# Side-chain swaps in a nanobody against an archaeal ArsR-type protein

The starting design was a 124-residue nanobody (VHH) that could not be placed on its target with any confidence. That target was an archaeal HTH arsR-type domain-containing protein, possibly represented here by a single domain. All structures and outcomes below were computed from predicted interfaces, and none was measured.

Target sequence: MNGQVEDVNTKRAYMYDVEAVKVFSLMYNLFGPSIEMKVIRALCVKGSCSLRGLAKSVDIHHTNLAKYIARMSELGIIEWEQVGRTKVIRISSEYAFLKRLFTR

Starting nanobody: QVQLVESGGGLVQAGGSLRLSCAASRRTSGIHAMAWFRQAPGKEREFVAKILWRVGYATYGDSVKGRFTISRDNAEYLVYLQMDSLKPEDTAVYYCAAYYGGRRTRSPDNPLYWGQGTQVTVSS

Here is the predicted structure of the unmutated complex.
Amino acid sequence: MNGQVEDVNTKRAYMYDVEAVKVFSLMYNLFGPSIEMKVIRALCVKGSCSLRGLAKSVDIHHTNLAKYIARMSELGIIEWEQVGRTKVIRISSEYAFLKRLFTR
Amino acid sequence: QVQLVESGGGLVQAGGSLRLSCAASRRTSGIHAMAWFRQAPGKEREFVAKILWRVGYATYGDSVKGRFTISRDNAEYLVYLQMDSLKPEDTAVYYCAAYYGGRRTRSPDNPLYWGQGTQVTVSS
Repeated sequence: MNGQVEDVNTKRAYMYDVEAVKVFSLMYNLFGPSIEMKVIRALCVKGSCSLRGLAKSVDIHHTNLAKYIARMSELGIIEWEQVGRTKVIRISSEYAFLKRLFTR
Repeated sequence: QVQLVESGGGLVQAGGSLRLSCAASRRTSGIHAMAWFRQAPGKEREFVAKILWRVGYATYGDSVKGRFTISRDNAEYLVYLQMDSLKPEDTAVYYCAAYYGGRRTRSPDNPLYWGQGTQVTVSS
């Protein structure tokens, strides 16, 4: 029996999502262990978040996070949608496949 | 407004190569991907290749995979399409396109900006 669940999940991710692993690695090379990478991970895990909910997830004040969200939105990595009075933030549709790295 | 200008099209023999270029008229924030499409007479427009601008990751249509390579130059706002092992079936007008991000709309995720196109003709 495989003694490492993480190894099995890695093989399954490689078989189905080799592109997702490659793109996520490229993003990590660009940003490093930064607020941007925490945001990307949080959105991949949660799907979408309000600004305040995302701020809680990445442990930063929502006013400071808003600056990161504006810049990341300008770069096309994330996008937002107005739902009523709430701005809902998610990974850009072009990067949405990265979510598969976190569902297993 | 952003203008996309294609160049590098022309006549080439089957088995040959061409390199297309696409230049943006100015820097654009919010563009998150750029792509090539093509349209032959009497046919629908066909996806050829797309590159995620920030990370440089590329995807391809099935008919060109393995033969065409999309790339970009961040500093010069240029996108290239290297076309190798060309076939008469590749004959088409090739269009450069850009995807705009930032605000998600209910509209399809279609490219926001299109170039005028450049003709590629592959003779047998």

Residues are numbered sequentially along each chain, without an antibody numbering scheme. In each round, swaps were made in the best design so far, the incumbent, and the variant was compared with it.

## Round 1: Arg104Asn

Arg104, in the binder's CDR3, had no contacts that could be assigned. The predicted effect of swapping it for the shorter, neutral asparagine was to reduce binding. The variant also lacked a reliable pose, so no structural reason could be given.

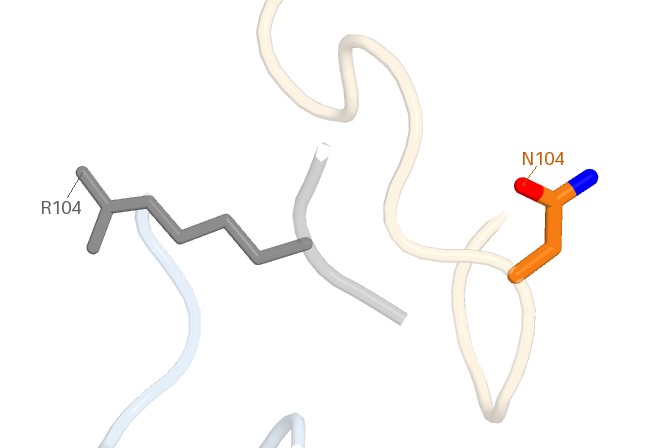
Arg104Asn, with the old binder laid onto the new pose and no target residue near enough to draw; close-ups show old side chains in gray, new ones in orange and target residues in blue. Here and below, any dashes link polar atoms that lie close in one sampled model; the discussion ignores those that don't recur across predictions.

## Round 2: Lys50Arg/Arg104His

This round exchanged one basic residue for another in CDR2 and put histidine at position 104; neither original residue had known partners. Were the pair adopted, the prediction ran, the target would be held more weakly. The placement remained uncertain, and the starting design stayed the incumbent.

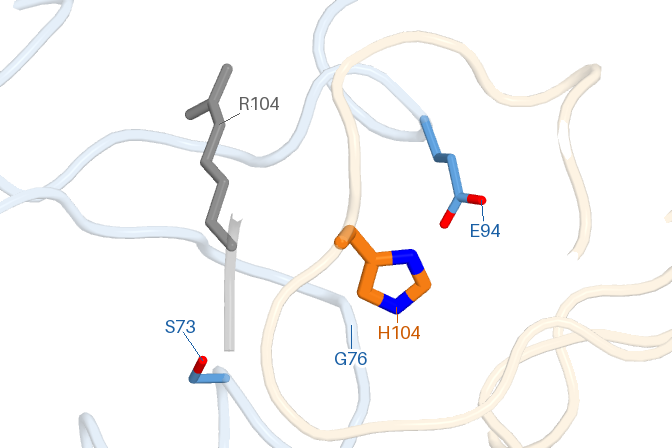
Arg104His near target Ser73, Gly76 and Glu94, with the old binder laid onto the new pose.

## Round 3: Asp109His

Asp109, an acidic CDR3 residue, likewise had no identifiable partner. With histidine there, the modelled binder held the target about as firmly as before. Removing the charge did not settle the pose, and the swap was not kept.

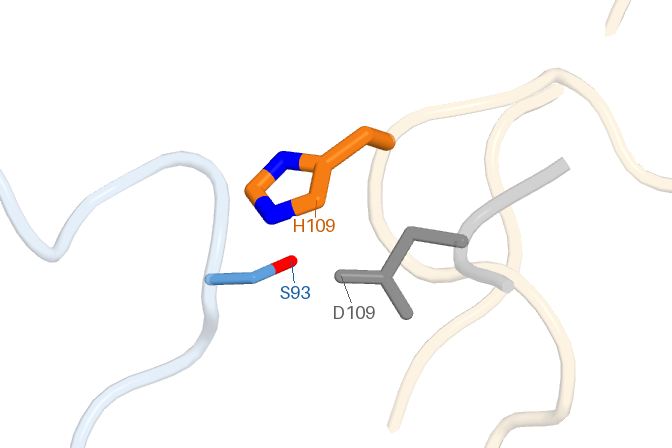
Asp109His and target Ser93.

## Round 4: His32Asn

His32, in CDR1 of the still unplaced binder, was swapped for asparagine. The variant was predicted to be a far better binder and became the incumbent.

A credible pose now emerged, with Asn32 packed against target Gly76, Glu94 and Tyr95. A compact amide may have fitted between the target's loop and helix more easily than an imidazole ring, although there was no dependable earlier pose for comparison.

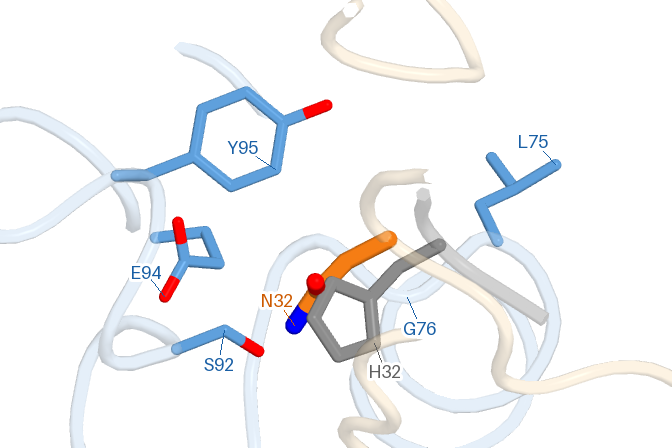
His32Asn among target Leu75, Gly76, Ser92, Glu94 and Tyr95.

## Round 5: Arg54Leu

Arg54, in CDR2, lay against target Leu75. Given leucine instead, the binder was expected to bind better, and the swap was carried forward.

Leu54 kept that contact, added target Leu30 and Phe31, and hydrogen-bonded through its backbone to target Tyr95. Binder Asn32 also reached target Ser92. The leucines and phenylalanine formed a hydrophobic patch, which probably suited a nonpolar side chain better than a charged one that is costly to strip of water.

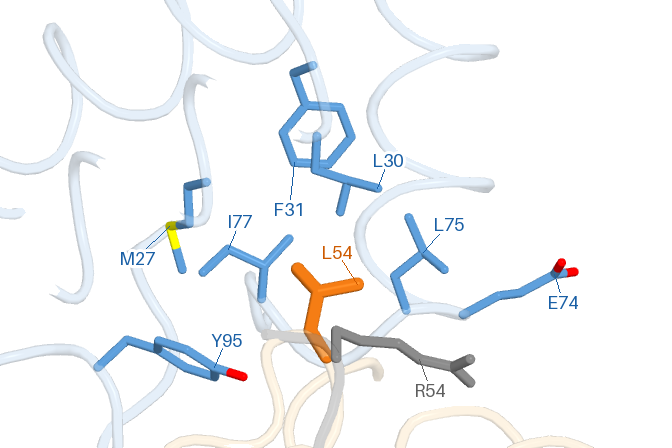
Arg54Leu with target Met27, Leu30, Phe31, Leu75 and Tyr95.

## Round 6: Tyr57Ser

Tyr57, also in CDR2, rested along a target helix, on Glu19, Lys22, Val23 and Leu26. Swapping it for serine reduced predicted binding, and the tyrosine stayed.

Ser57 only grazed the first three and missed Leu26. Binder Leu54 shifted from target Leu75 to Ile77 and lost its backbone hydrogen bond. New contacts from binder Lys50 to target Glu94 and from binder Pro108 to target Ser93 evidently did not compensate. Serine was probably too small to cover the helix as the aromatic ring had.

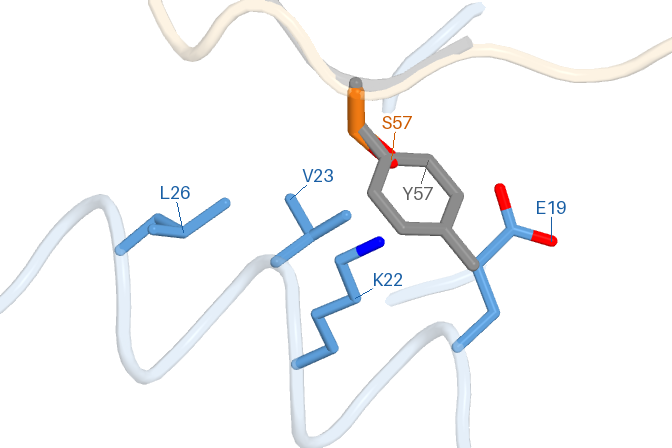
Tyr57Ser beside target Glu19, Lys22, Val23 and Leu26.

## Round 7: Ala33Tyr/Leu52Ile

Ala33 in CDR1 touched target Glu94, while Leu52 in CDR2 sat against target Val23, Tyr95 and Phe97. With both swaps adopted, the target was expected to be held more weakly, so neither was kept.

Tyr33 found no additional partner despite its size, and Ile52 no longer reached Phe97. Binder Asn32 traded packing contacts for hydrogen bonds to target Ser92 and the Gly76 backbone. Either crowding by the tyrosine or isoleucine's different branching could have been responsible.

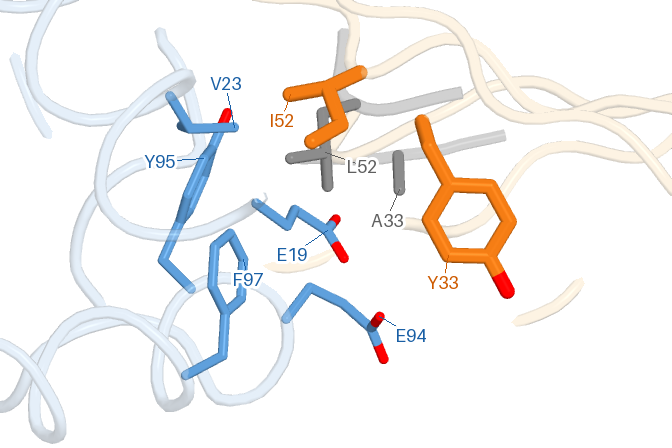
Ala33Tyr/Leu52Ile with target Val23, Glu94, Tyr95 and Phe97.

## Round 8: Tyr99Ser/Thr105Ser

In CDR3, Tyr99 leaned on target Glu94, and Thr105 had no persistent contact. With serine at both positions, the binder held the target more firmly in the model, and this variant became the incumbent.

Ser99 only brushed Glu94, and Ser105 lightly touched target Glu81, so the contacts did not explain the gain. Smaller side chains may have let the loop settle more comfortably, but neither swap could be credited alone.

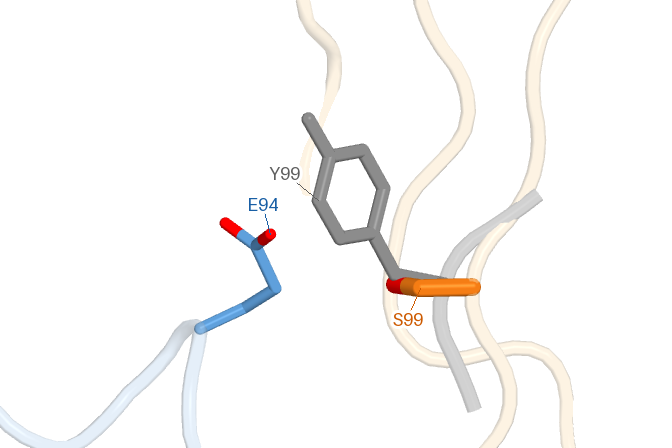
Tyr99Ser beside target Glu94.

## Round 9: Arg104Asp/Pro111Ala

In the incumbent, Arg104 packed against target Glu79, formed a salt bridge with it, and shared a main-chain hydrogen bond with target Trp80. Pro111, later in CDR3, had no lasting contact. The double variant was computed to be a far worse binder and was discarded.

Asp104 ended up near the like charge of target Glu94, while Ala111 stayed clear of the target. Binder Gly102 lost its backbone bonds to target Ile78 and Trp80, and Leu54 lost its bond to target Tyr95. New hydrogen bonds to target Ser93 and Glu94 suggested that CDR3 had slid off the target strand, plausibly through charge repulsion, the loss of proline's rigidity, or both.

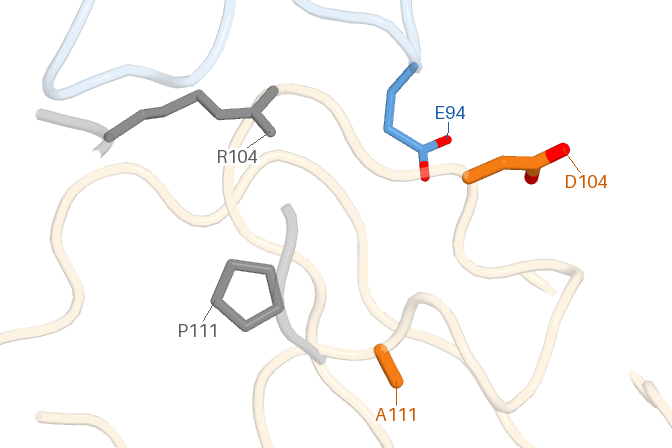
Arg104Asp/Pro111Ala and target Glu94, with the old binder laid onto the new pose.

## Round 10: Leu54Trp/Arg104His

Binder Leu54 occupied the target's Leu30, Phe31 and Leu75 patch, and Arg104 paired with target Glu79. Given both swaps, the binder was predicted to bind worse, and the incumbent stood.

Trp54 packed on Leu75 and hydrogen-bonded to its backbone, but gave up Leu30, Phe31 and the bond to target Tyr95. His104 preserved the main-chain bond to target Trp80 without engaging Glu79. Tryptophan may have been too bulky for the patch, and histidine too short and weakly charged for the salt bridge; their shares could not be separated.

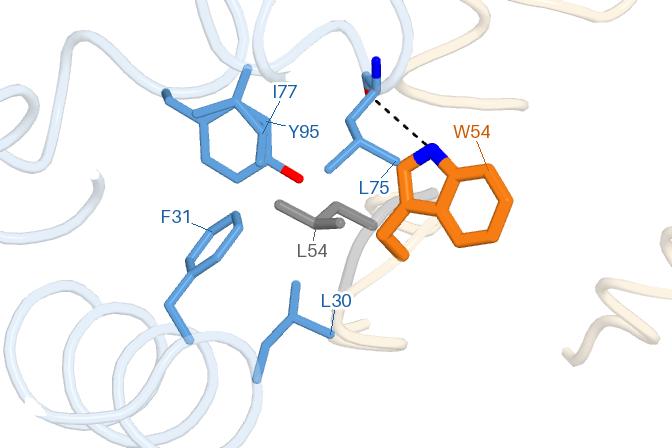
Leu54Trp with target Leu30, Phe31, Leu75, Ile77 and Tyr95.

## Round 11: Arg104Asp

Here the charge reversal was made alone, at the arginine that engaged target Glu79 and Trp80. Its computed effect was to reduce binding, and it was dropped.

Asp104 packed against Trp80 but made neither the salt bridge nor the main-chain bond. This supported the inference that the acidic strand favored a long, positive side chain. The decline was smaller than in round 9, suggesting that Pro111Ala had added to that loss despite its lack of target contact.

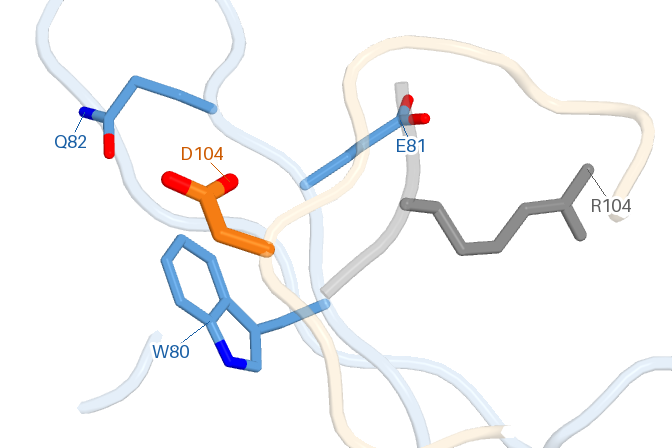
Arg104Asp near target Trp80, Glu81 and Gln82, with the old binder laid onto the new pose.

## Round 12: Gly102Met/Arg106Ala

Gly102 in CDR3 paired backbone to backbone with target Ile78 and Trp80, whereas Arg106 only skimmed target Glu81 and Gln82. Adopting both swaps was predicted to loosen the hold on the target, so they were set aside.

Met102 made only glancing contact with target Glu79 and Trp80, and the backbone pairing disappeared. Ala106 had no stable contact, and binder Arg104 lost its salt bridge. Glycine, having no side chain, had probably allowed the main chains to approach closely, though removing a positive charge near Glu81 may also have mattered.

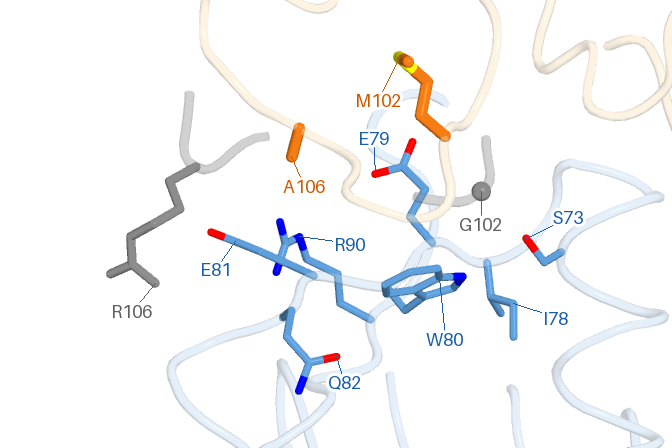
Gly102Met/Arg106Ala along target Ile78, Glu79, Trp80, Glu81 and Gln82.

## Round 13: Gly101Pro/Pro111Ala

Gly101 in CDR3 lay in faint contact with target Gly76, Ile78 and Ser92, and Pro111 was off the interface. With these swaps, the modelled binder held the target less firmly, and the incumbent remained.

Pro101 packed on target Gly76, Glu79 and Ser92, Ala111 stayed out of contact, and binder Ser99 gained a hydrogen bond to target Glu94. However, the backbone bonds of binder Gly102 and Leu54 were lost. Adding one proline and removing another probably reshaped the loop, and extra packing did not replace the strand pairing.

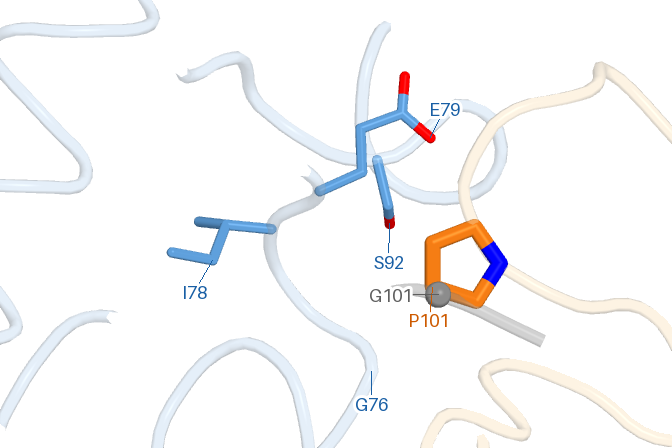
Gly101Pro with target Gly76, Ile78, Glu79 and Ser92.

## Round 14: Gly30Ile

Gly30, in CDR1, just grazed target Ser73, Glu74 and Gly76. The isoleucine variant was predicted to be a worse binder than the incumbent and was not retained.

Ile30 packed on Glu74, and binder Ser99 bonded to target Glu94, but binder Gly102 and Leu54 again lost their backbone bonds. A branched side chain in this close approach may have nudged the whole binder, disturbing contacts in the other two loops.

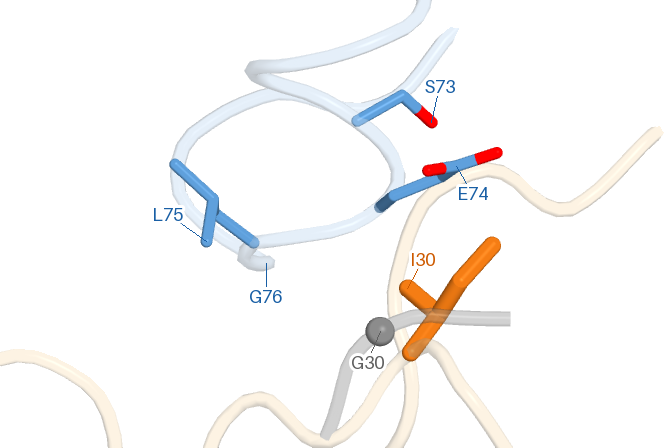
Gly30Ile beside target Ser73, Glu74, Leu75 and Gly76.

## Round 15: Trp53Leu

Trp53, in CDR2, had only marginal contact with target Tyr95. Given leucine there, the binder was expected to bind much as before, so the incumbent was kept.

Leu53 made no consistent contact. Binder Leu54 lost its backbone bond, while Asn32 bonded to the target's Gly76 backbone and Ser99 engaged target Glu94. These changes may have offset one another, and the large ring appeared to contribute little directly.

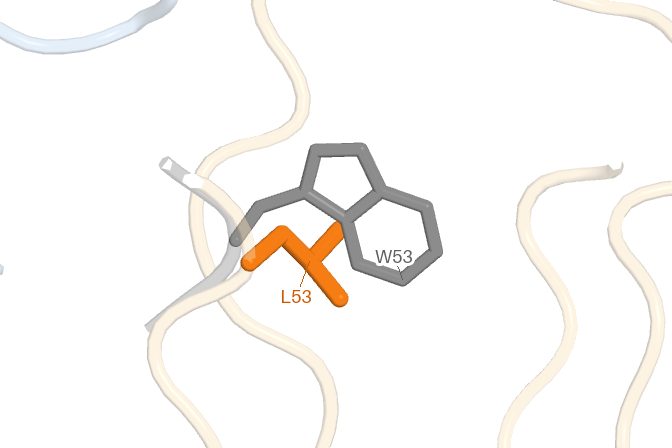
Trp53Leu, with no target residue close enough to draw.

## Round 16: Leu54Lys/Tyr57Arg

Binder Leu54 filled the target's hydrophobic patch, and Tyr57 covered target Lys22, Val23 and Leu26. Swapping both for basic residues sharply reduced predicted binding, and the variant was rejected.

No trustworthy pose remained. Lysine would have put a charge into the nonpolar patch, and arginine another near Lys22. That reading agreed with rounds 5 and 6, although the damage could not be divided between the swaps.

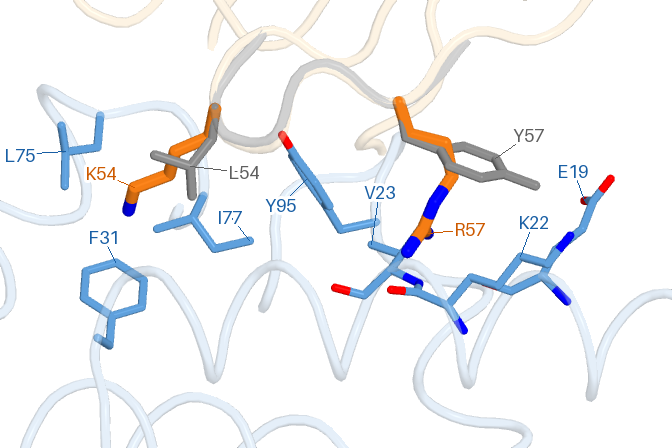
Leu54Lys/Tyr57Arg laid onto the earlier design's pose, with target Lys22, Val23, Phe31, Leu75 and Tyr95.

## The resulting design

The best design overall was the incumbent from round 8, carrying His32Asn/Arg54Leu/Tyr99Ser/Thr105Ser. It was predicted to bind far better than the starting design, with an interface modelled at moderate confidence.

Final nanobody: QVQLVESGGGLVQAGGSLRLSCAASRRTSGINAMAWFRQAPGKEREFVAKILWLVGYATYGDSVKGRFTISRDNAEYLVYLQMDSLKPEDTAVYYCAASYGGRRSRSPDNPLYWGQGTQVTVSS

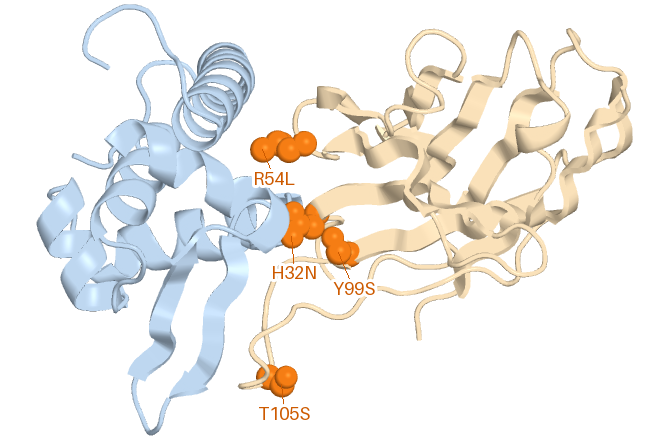
The whole final complex, with the target pale blue, the binder pale orange and the side chains changed from the start as orange spheres.

## What this target wants from a binder

On the target's helices, the predictions favored nonpolar coverage from CDR2. Binder Leu52 met target Val23, Tyr95 and Phe97; Leu54 met target Leu30, Phe31 and Leu75; Val55 met target Leu26 and Met27; and Tyr57 spanned target Lys22, Val23 and Leu26. Position 54 did best with a medium aliphatic side chain, and position 57 with its aromatic ring.

Around target Glu94, the predictions favored compact binder residues, Asn32 and Ala33, with Lys50 supplying a salt bridge. Serines at binder positions 99 and 105 were favored as a pair. Along the target strand, the preferred CDR3 had Gly102 pairing with the backbone of Ile78 and Trp80, Arg103 packing on Trp80, and a long, positive Arg104 meeting Glu79.

The predictions argued against charge on the hydrophobic patch, acid at binder position 104, and bulk at position 30. Variants that replaced binder Gly101, Gly102 or Pro111 also fared worse, though always alongside another swap. Added local packing was not favored when it came at the cost of CDR3's backbone pairing with the target strand.